# Shaping a minibinder along a strand edge of an autophagy-related protein

The binder covers an exposed β-strand edge and the helices on either side of it, on an autophagy-related protein from Steinernema. Every structure and effect described here comes from computation, not measurement.

Target sequence: MSSFTPFKKLHSLEKRKSLHEELTRNCPDSFPVICEKSSSSTMPHLVKPRFVVKGKLTVGNFIRHVRARLALTEEETIFVFVKNTIPQMTTTIGELYYKHAEEDGFLYMTYQEESVYGN

Starting minibinder, 70 residues: MKLEPLNEEDKKELLKLFEEFPLIPSEDEKYYQIKLKNGKEVIIPFDDSNLKENMKAEEIIEYYEKRLKQ

Backbone model:
């Protein structure tokens, strides 16, 4: 049984801000993204849920990377949420970061399996 | 792409970065340009195979140094 600690619990606000500053120095054209399993989801956790992502990358292509890291088949669907909404696939990471980045300098996303309530 | 030699401190900084954060390039650019504390800029190539299975940080650096020597 694997143990998982959310990024906000793993690091204090001050440490997260420090990590953001370091990442900005290393990769000025990119944005830090935390993509973690929704607490209500039964999916596996990402081994590395912390990403540095080019701002021009679309949400759709970011999800493709997440799917590959979860080894999902073409029949398996996931949803990715930002602030309780599903972003459009053509929205860029840079746009999401501008709108939704938190005080610590990170953009937070969650993923979960397709809801069974709709079918 | 310019390939600069990496000293041991450069490698240590890169290892720390890669261990903590997978780097996701843009659709049109399969490279990451990383600025080290000492001002050196390092260009790390990424291909689609890294997206399915994370390479260890050491393997990425070894790949870089191999290409440096041709």
């Amino acid at each position: 049984m694997s143990s998982f600690t959310p990024f906000k619990k793993l690091h204090s606000l001050e440490k997260r801000k420090s990590l953001h500053e370091e990442l900005t120095r290393n990769c000025p054209d990119s944005f830090p993204v935390i993509c973690e399993k929704s607490s209500s989801s039964t999916m596996p956790h990402l081994v590395k849920p912390r990403f540095v992502v080019k701002g021009k990358l679309t949400v759709g292509n970011f999800i493709r990377h997440v799917r590959a890291r979860l080894a999902l088949t073409e029949e398996e669907t996931i949803f990715v949420f930002v602030k309780n909404t599903i972003p459009q696939m053509t929205t860029t990471i840079g746009e999401l970061y501008y709108k939704h980045a938190e005080e610590d300098g990170f953009l937070y996303m969650t993923y979960q399996e397709e809801s069974v309530y709709g079918n | 792409m310019k390939l600069e030699p990496l000293n041991e401190e450069d490698k240590k900084e890169l290892l720390k970065l890669f261990e903590e954060f997978p780097l996701i390039p843009s659709e049109d650019e399969k490279y990451y340009q990383i600025k080290l504390k000492n001002g050196k800029e390092v260009i790390i190539p990424f291909d689609d195979s890294n997206l399915k299975e994370n390479m260890k940080a050491e393997e990425i650096i070894e790949y870089y140094e191999k290409r440096l020597k041709q």

The binder's first strand pairs with the target strand around V52. Its first helix and second strand meet the target helix carrying N26, while a later loop reaches target R69.

Each design applies several swaps to the template, meaning the best design so far, and is compared with it. Residues belong to the binder unless marked as the target's.

## The strand edge and its neighboring pocket

Does F21I/I34T/L51W make this a better binder? No, a far worse one is predicted. In the template, F21 nestles among target L23, R50, F51, V52 and F106, I34 rests on target N26, and loop residue L51 has no lasting contact. The variant cannot be placed reliably. Branched isoleucine may fit the largely nonpolar pocket poorly, but its effect is not isolated.

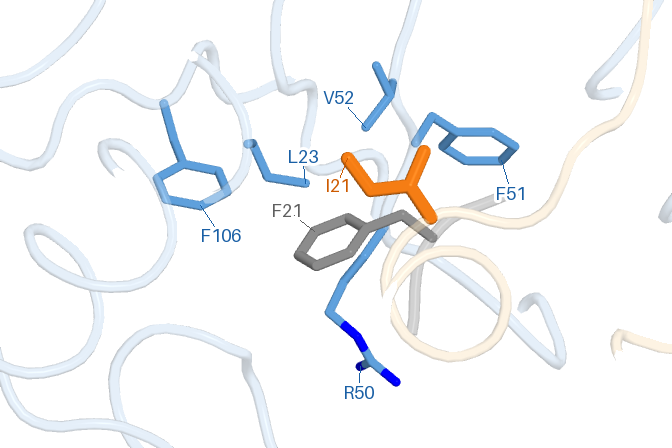
F21I laid onto the earlier pose, with the old side chain gray, the new one orange, and target L23, R50, F51, V52 and F106 blue. Dashes in these pictures mark polar contacts in a single prediction; a bond that most other predictions lack is treated as absent in the text.

Does the K16E/I24N/Y32F variant hold on to the target more tightly? Seemingly not; its predicted grip loosens, and its position is uncertain. K16E puts an acid where a salt bridge to target E22 stood. I24N brings a polar group to target F51, V53 and L57, and Y32F removes the hydroxyl available to target S30. Any of these could contribute.

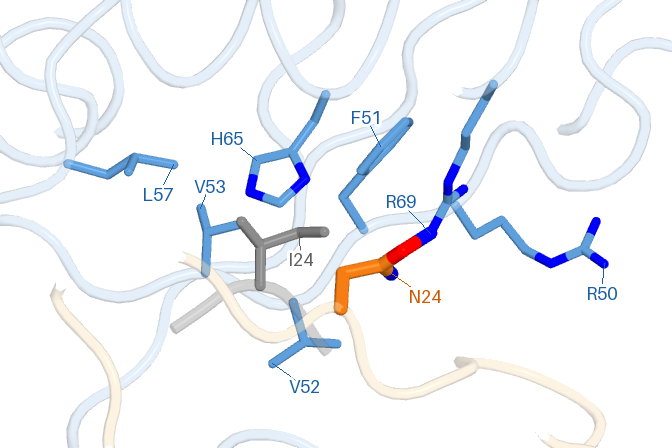
I24N with nearby target residues, including F51, V53, L57 and H65.

Could P22I/S26E/K30L give the binder a tighter hold? Yes, a far tighter predicted hold, and this becomes the template. I22 keeps proline's contacts, reaches target R69 and adds a backbone hydrogen bond to target R50. Unlike proline, isoleucine has a backbone NH, which plausibly extends the strand pairing. In the following loop, E26 touches target K56 as well as K54, while L30 makes no lasting contact. E20 also gains a salt bridge to target R50.

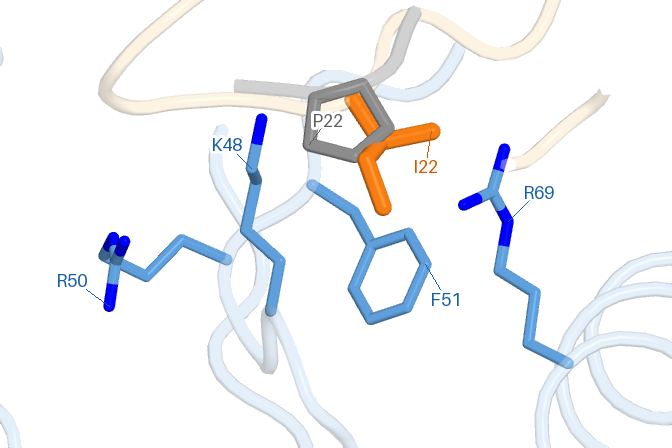
P22I beside target K48, R50, F51 and R69.

## The flanks of the paired strands

Does E27D/Y32F/K37E/E53L improve the binder? No, it is predicted to be about the same, so the template stays. D27 preserves the hydrogen bond to target N61, and L53 the backbone bond to target R69. F32 meets target C27 and K54, whereas this template's Y32 has no stable contact. E37 gives up lysine's contact with target R25. Small gains and losses may cancel.

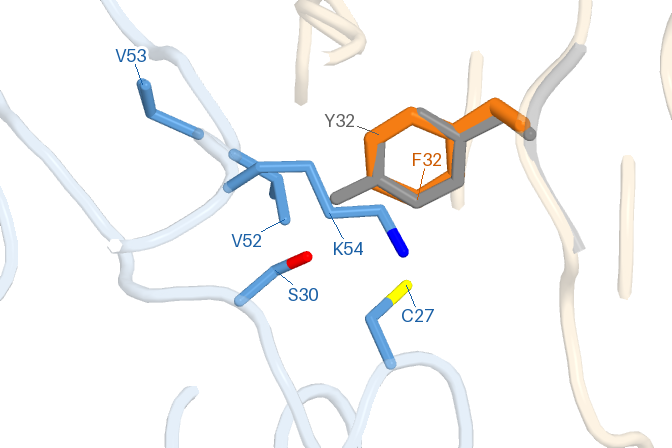
Y32F near target C27, S30, V52 and K54.

Does the E13Y/L17E/F18M/I34A variant grip more tightly? Seemingly not; its modelled grip loosens greatly, with no dependable placement. In the first helix, E13 had bonded to target R25 and N26, L17 had grazed target L23 and N26, and F18 had bound target K48 through its backbone. Losing a salt bridge, charging position 17 and shrinking I34 may together undermine this flank.

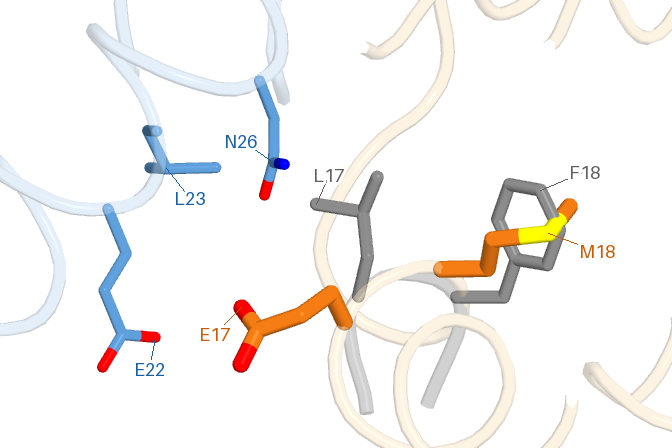
L17E and F18M laid onto the earlier pose, with target E22, L23 and N26.

Could E13R/E19Q/F21P tighten the hold? No, a much looser hold is predicted, and the new contacts are uncertain. Arginine replaces an acid paired with target R25, inviting repulsion, while proline removes the ring from the pocket and constrains the backbone. E19 only brushes target K48 and R50 in the template, making its swap a less obvious cause.

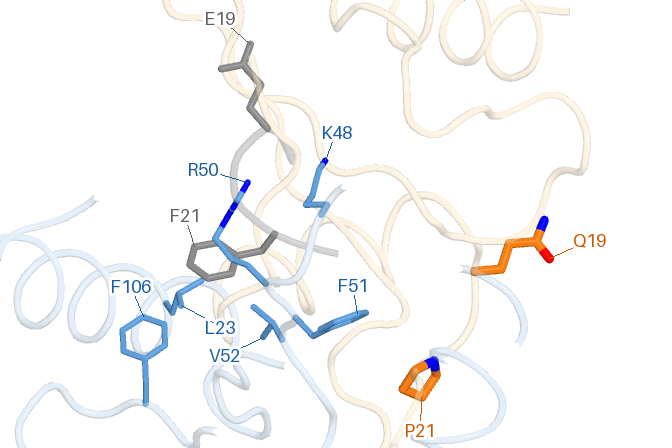
F21P and E19Q laid onto the earlier pose, near target L23, K48, R50 and F106.

Does E20S/Y32T/I34S make a better binder? No, the prediction is far worse. S20 keeps the backbone bond to target R50 but loses the salt bridge to it and the hydrogen bond to target H11. T32 only skims target K54, and S34 trades packing against target N26 for a hydrogen bond. The smaller, polar second-strand residues may cover the surface too thinly.

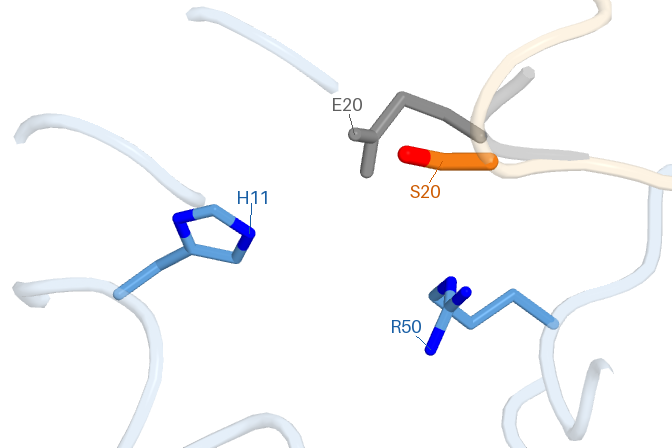
E20S with target H11 and R50.

Does the I24N/Y32F/E53Y variant hold on more firmly? Seemingly not; its computed grip loosens. N24 maintains the strand pairing but loses isoleucine's contacts with target F51 and H65. F32 gains packing, and Y53 settles against target H65, A68 and R69, yet the design still falls behind. Since Y32F is tolerated in an earlier design, polarity at position 24 is a reasonable suspect.

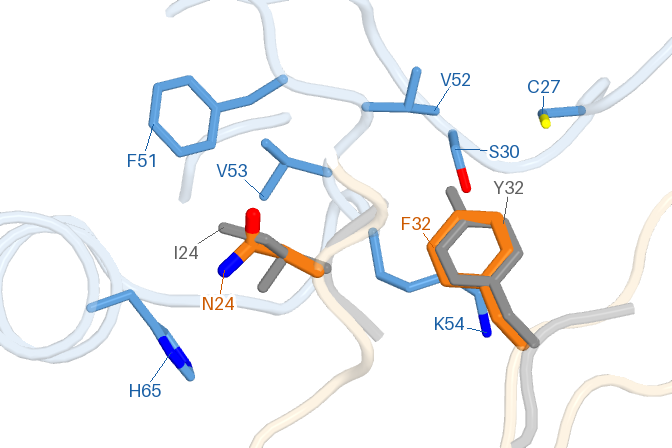
I24N and Y32F with target C27, F51, V53, K54 and H65.

## The loops and the second strand

Could P25R/E29P/L36F/F46Y strengthen the hold? No, it is predicted to be far looser, with no reliable arrangement. All four original residues touch the target only lightly, P25 and E29 at target K54, so the contacts explain little. Moving a proline within the loop might disturb its shape.

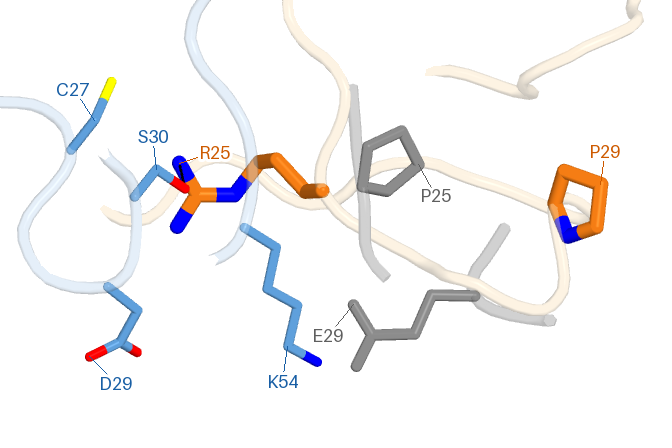
P25R and E29P near target C27, D29, S30 and K54.

Does D10E/F18L/I34V/K52Y make this a better binder? Yes, it does in the prediction, and all four swaps enter the template. E10 stays off the target, L18 keeps the backbone bond to target K48, and V34 still rests on target N26. Y52 begins to graze target A68, and E27 adds packing against target N61. These modest differences do not single out a cause.

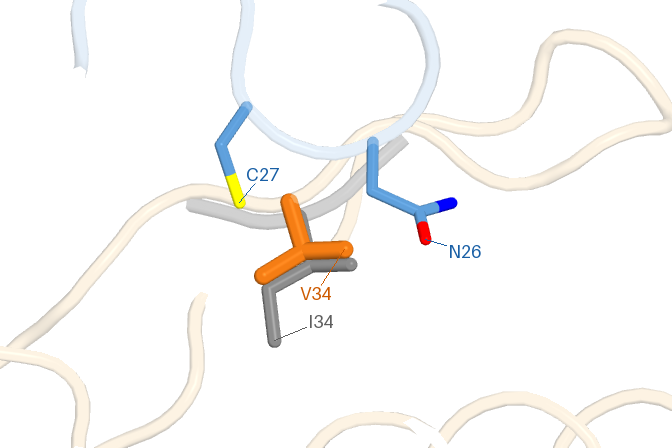
I34V beside target N26 and C27.

Does the F21Q/L23I/E27S variant cling more tightly? Seemingly not; its predicted grip is far weaker. Q21 hydrogen-bonds to target R50 but no longer reaches target F106, suggesting that an amide is a poor substitute in this greasy pocket. I23 makes only faint contact with target V52, and S27 lets go of target N61. The backbone bond from I24 to target K54 also disappears.

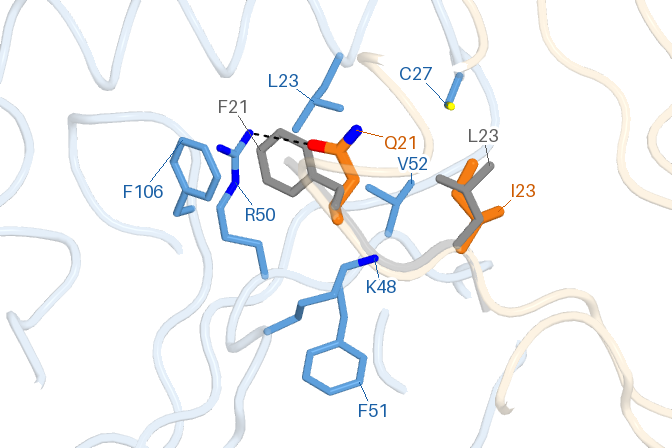
F21Q and L23I among target L23, R50, V52 and F106.

Could E26F/V34A/K35R secure a tighter hold? No, the modelled hold is much looser. F26 spreads from target K54 onto K56 and L57, and R35 keeps the backbone bonds to target N26. However, A34 scarcely reaches that asparagine, E27 loses target N61, and I24 loses its bond to target K54. The ring may displace the loop, and alanine may be too short.

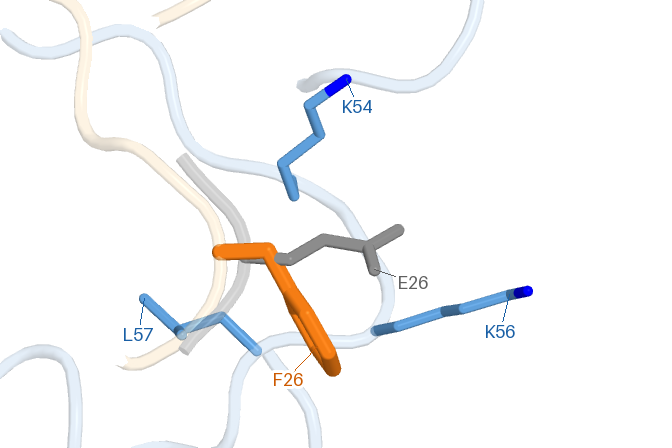
E26F with target K54, K56 and L57.

## The first strand and its side chains

Does E10D/I22P/V34I/Y52K yield a better binder? No, these reversions give a far worse predicted one. P22 retains contact with target K48, F51 and R69 but cannot donate the backbone bond to target R50. Nearby backbone bonds from L18 and E20 vanish too, and K52 leaves target A68. Contacts at positions 10 and 34 are unchanged.

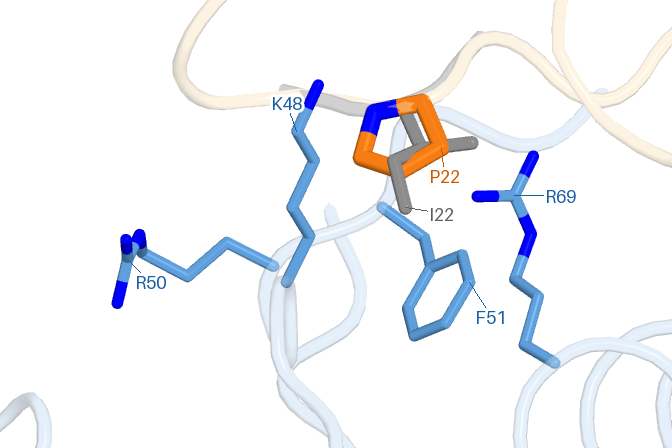
I22P beside target K48, R50, F51 and R69.

Does I22P/V34I/Y52K, with E10 left in place, hold on more tightly? Seemingly not; the predicted grip is again far looser than the template's, this time without a trustworthy placement. The loss therefore does not require E10D. Interrupted strand pairing remains a likely explanation, although the other two swaps may share responsibility.

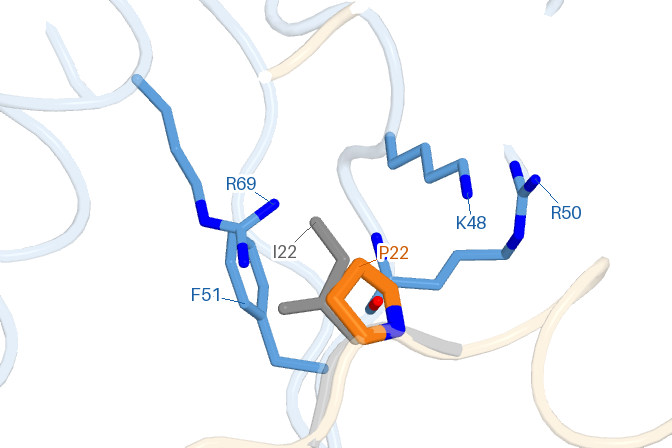
I22P with target K48, R50, F51 and R69 around it.

Could L17F/I22M/P25E firm up the hold? No, a far looser one is computed. M22 keeps all of isoleucine's partners, F17 adds target C27, and E25 shifts a light contact toward target H65. Meanwhile E13, E19 and E20 each lose a hydrogen bond. The bulkier F17 may nudge the first helix, but the contacts leave the cause unclear.

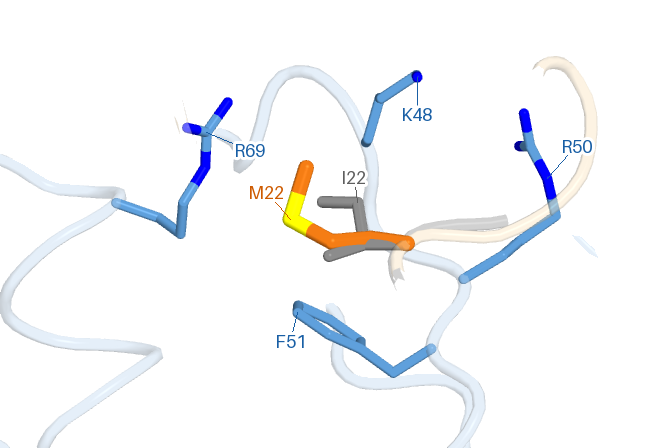
I22M near target K48, R50, F51 and R69.

Does F21Y/I24Y/Y32R improve on the template? No, it is predicted to bind far worse. Y21 loses target F106, perhaps because its hydroxyl suits the pocket poorly. Y24 gains a hydrogen bond to target R69 but loses the backbone bond to target K54. R32 still bonds to target S30, yet replaces ring packing with a positive charge close to target K54, where repulsion is likely.

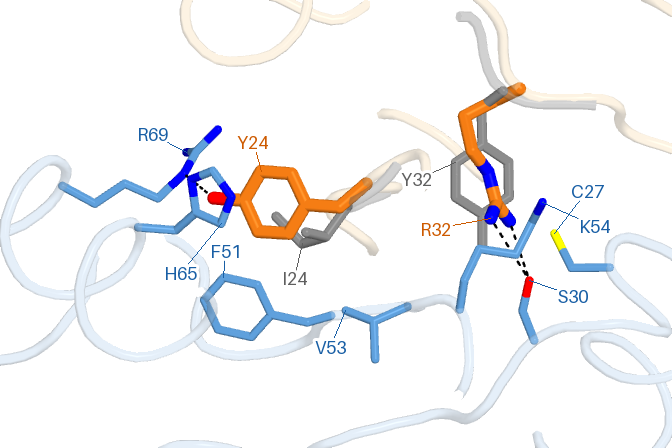
I24Y and Y32R with target S30, F51, K54, H65 and R69.

## The end of the first helix and the outer loop

Does the E19D/F21L/E26R/E27I variant hold more tightly? Seemingly not; its predicted grip stays similar, and the template is kept. L21 loses target F106 but still lies against target L23, R50 and V52, so an aromatic ring appears dispensable here. D19 and I27 give up hydrogen bonds, while R26 stays against target K54. New packing of I24 against target L57 and F62 may compensate.

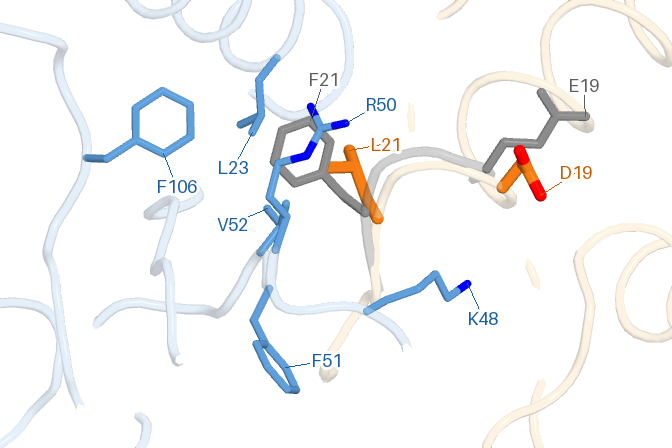
F21L and E19D near target L23, K48, R50, V52 and F106.

Could E20D/P45E/D48E give a tighter hold? Yes, a tighter one is predicted, and this becomes the template. The shorter D20 keeps only the backbone bond to target R50, so the salt bridge and the bond to target H11 seem unnecessary. Neither E45 nor E48 touches the target steadily. Elsewhere, Y52 gains a hydrogen bond to target R64 and N54 engages target R69, suggesting an indirect benefit.

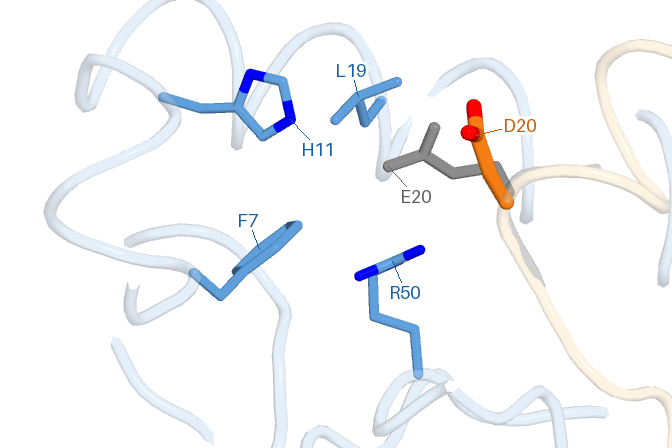
E20D with target F7, H11, L19 and R50.

Does L23H/V34I/Y52K make a better binder? No, a far worse one is expected. Y52 now lies against target R64, H65 and A68, and lysine loses all of this, perhaps partly because the patch is already positive. H23 still meets target V52, but I34 only brushes target N26 and C27. Y32 and K16 also lose contacts, so the damage may be shared.

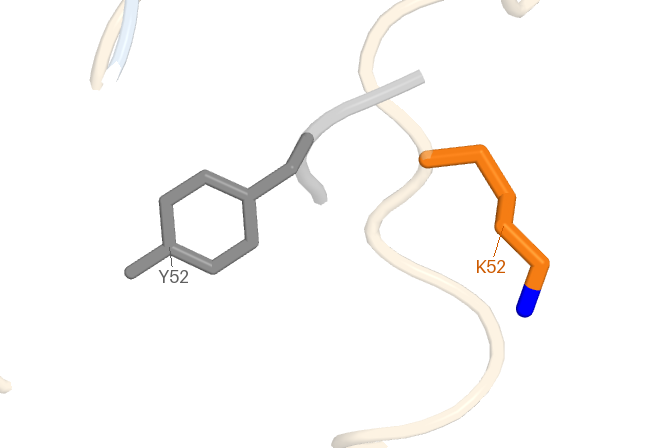
Y52K with the old binder laid onto the new pose and no target residue close enough to draw.

## The whole interface

The best design is the one made by E20D/P45E/D48E, which also carries P22I/S26E/K30L and D10E/F18L/I34V/K52Y. It is predicted to bind far better than the start, with a confidently modelled interface.

Final sequence: MKLEPLNEEEKKELLKLLEDFILIPEEDELYYQVKLKNGKEVIIEFDESNLYENMKAEEIIEYYEKRLKQ

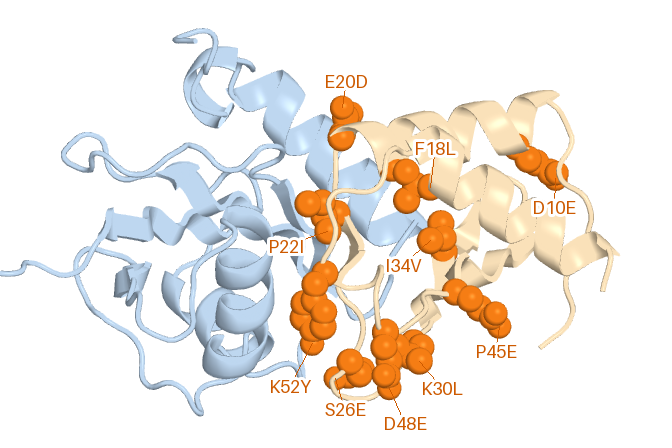
The final complex, with the target pale blue, the binder pale orange and side chains that differ from the start as orange spheres.

Because swaps always come in groups, preferences at single positions are inferences. Above all, the predictions favor a strand at positions 22–24 whose backbone pairs with target R50, V52 and K54, with isoleucines at 22 and 24 covering target F51. Beside it, position 21 favors phenylalanine in the nonpolar pocket and appears to tolerate leucine.

On the flanks, they favor an aromatic ring at 32, a compact nonpolar residue such as valine at 34 against target N26, and tyrosine at 52 against the target helix bearing R64. E13 and K16 remain as polar partners for target N26 and E22, while positions 20 and 27 allow some variation.

The predictions disfavor designs with proline at 21 or 22, polar groups at 21 or 24, very small residues at 34, or positive charges at 32 and 52. Extra side-chain contacts do not rescue the designs that lose backbone pairing along the target's strand edge.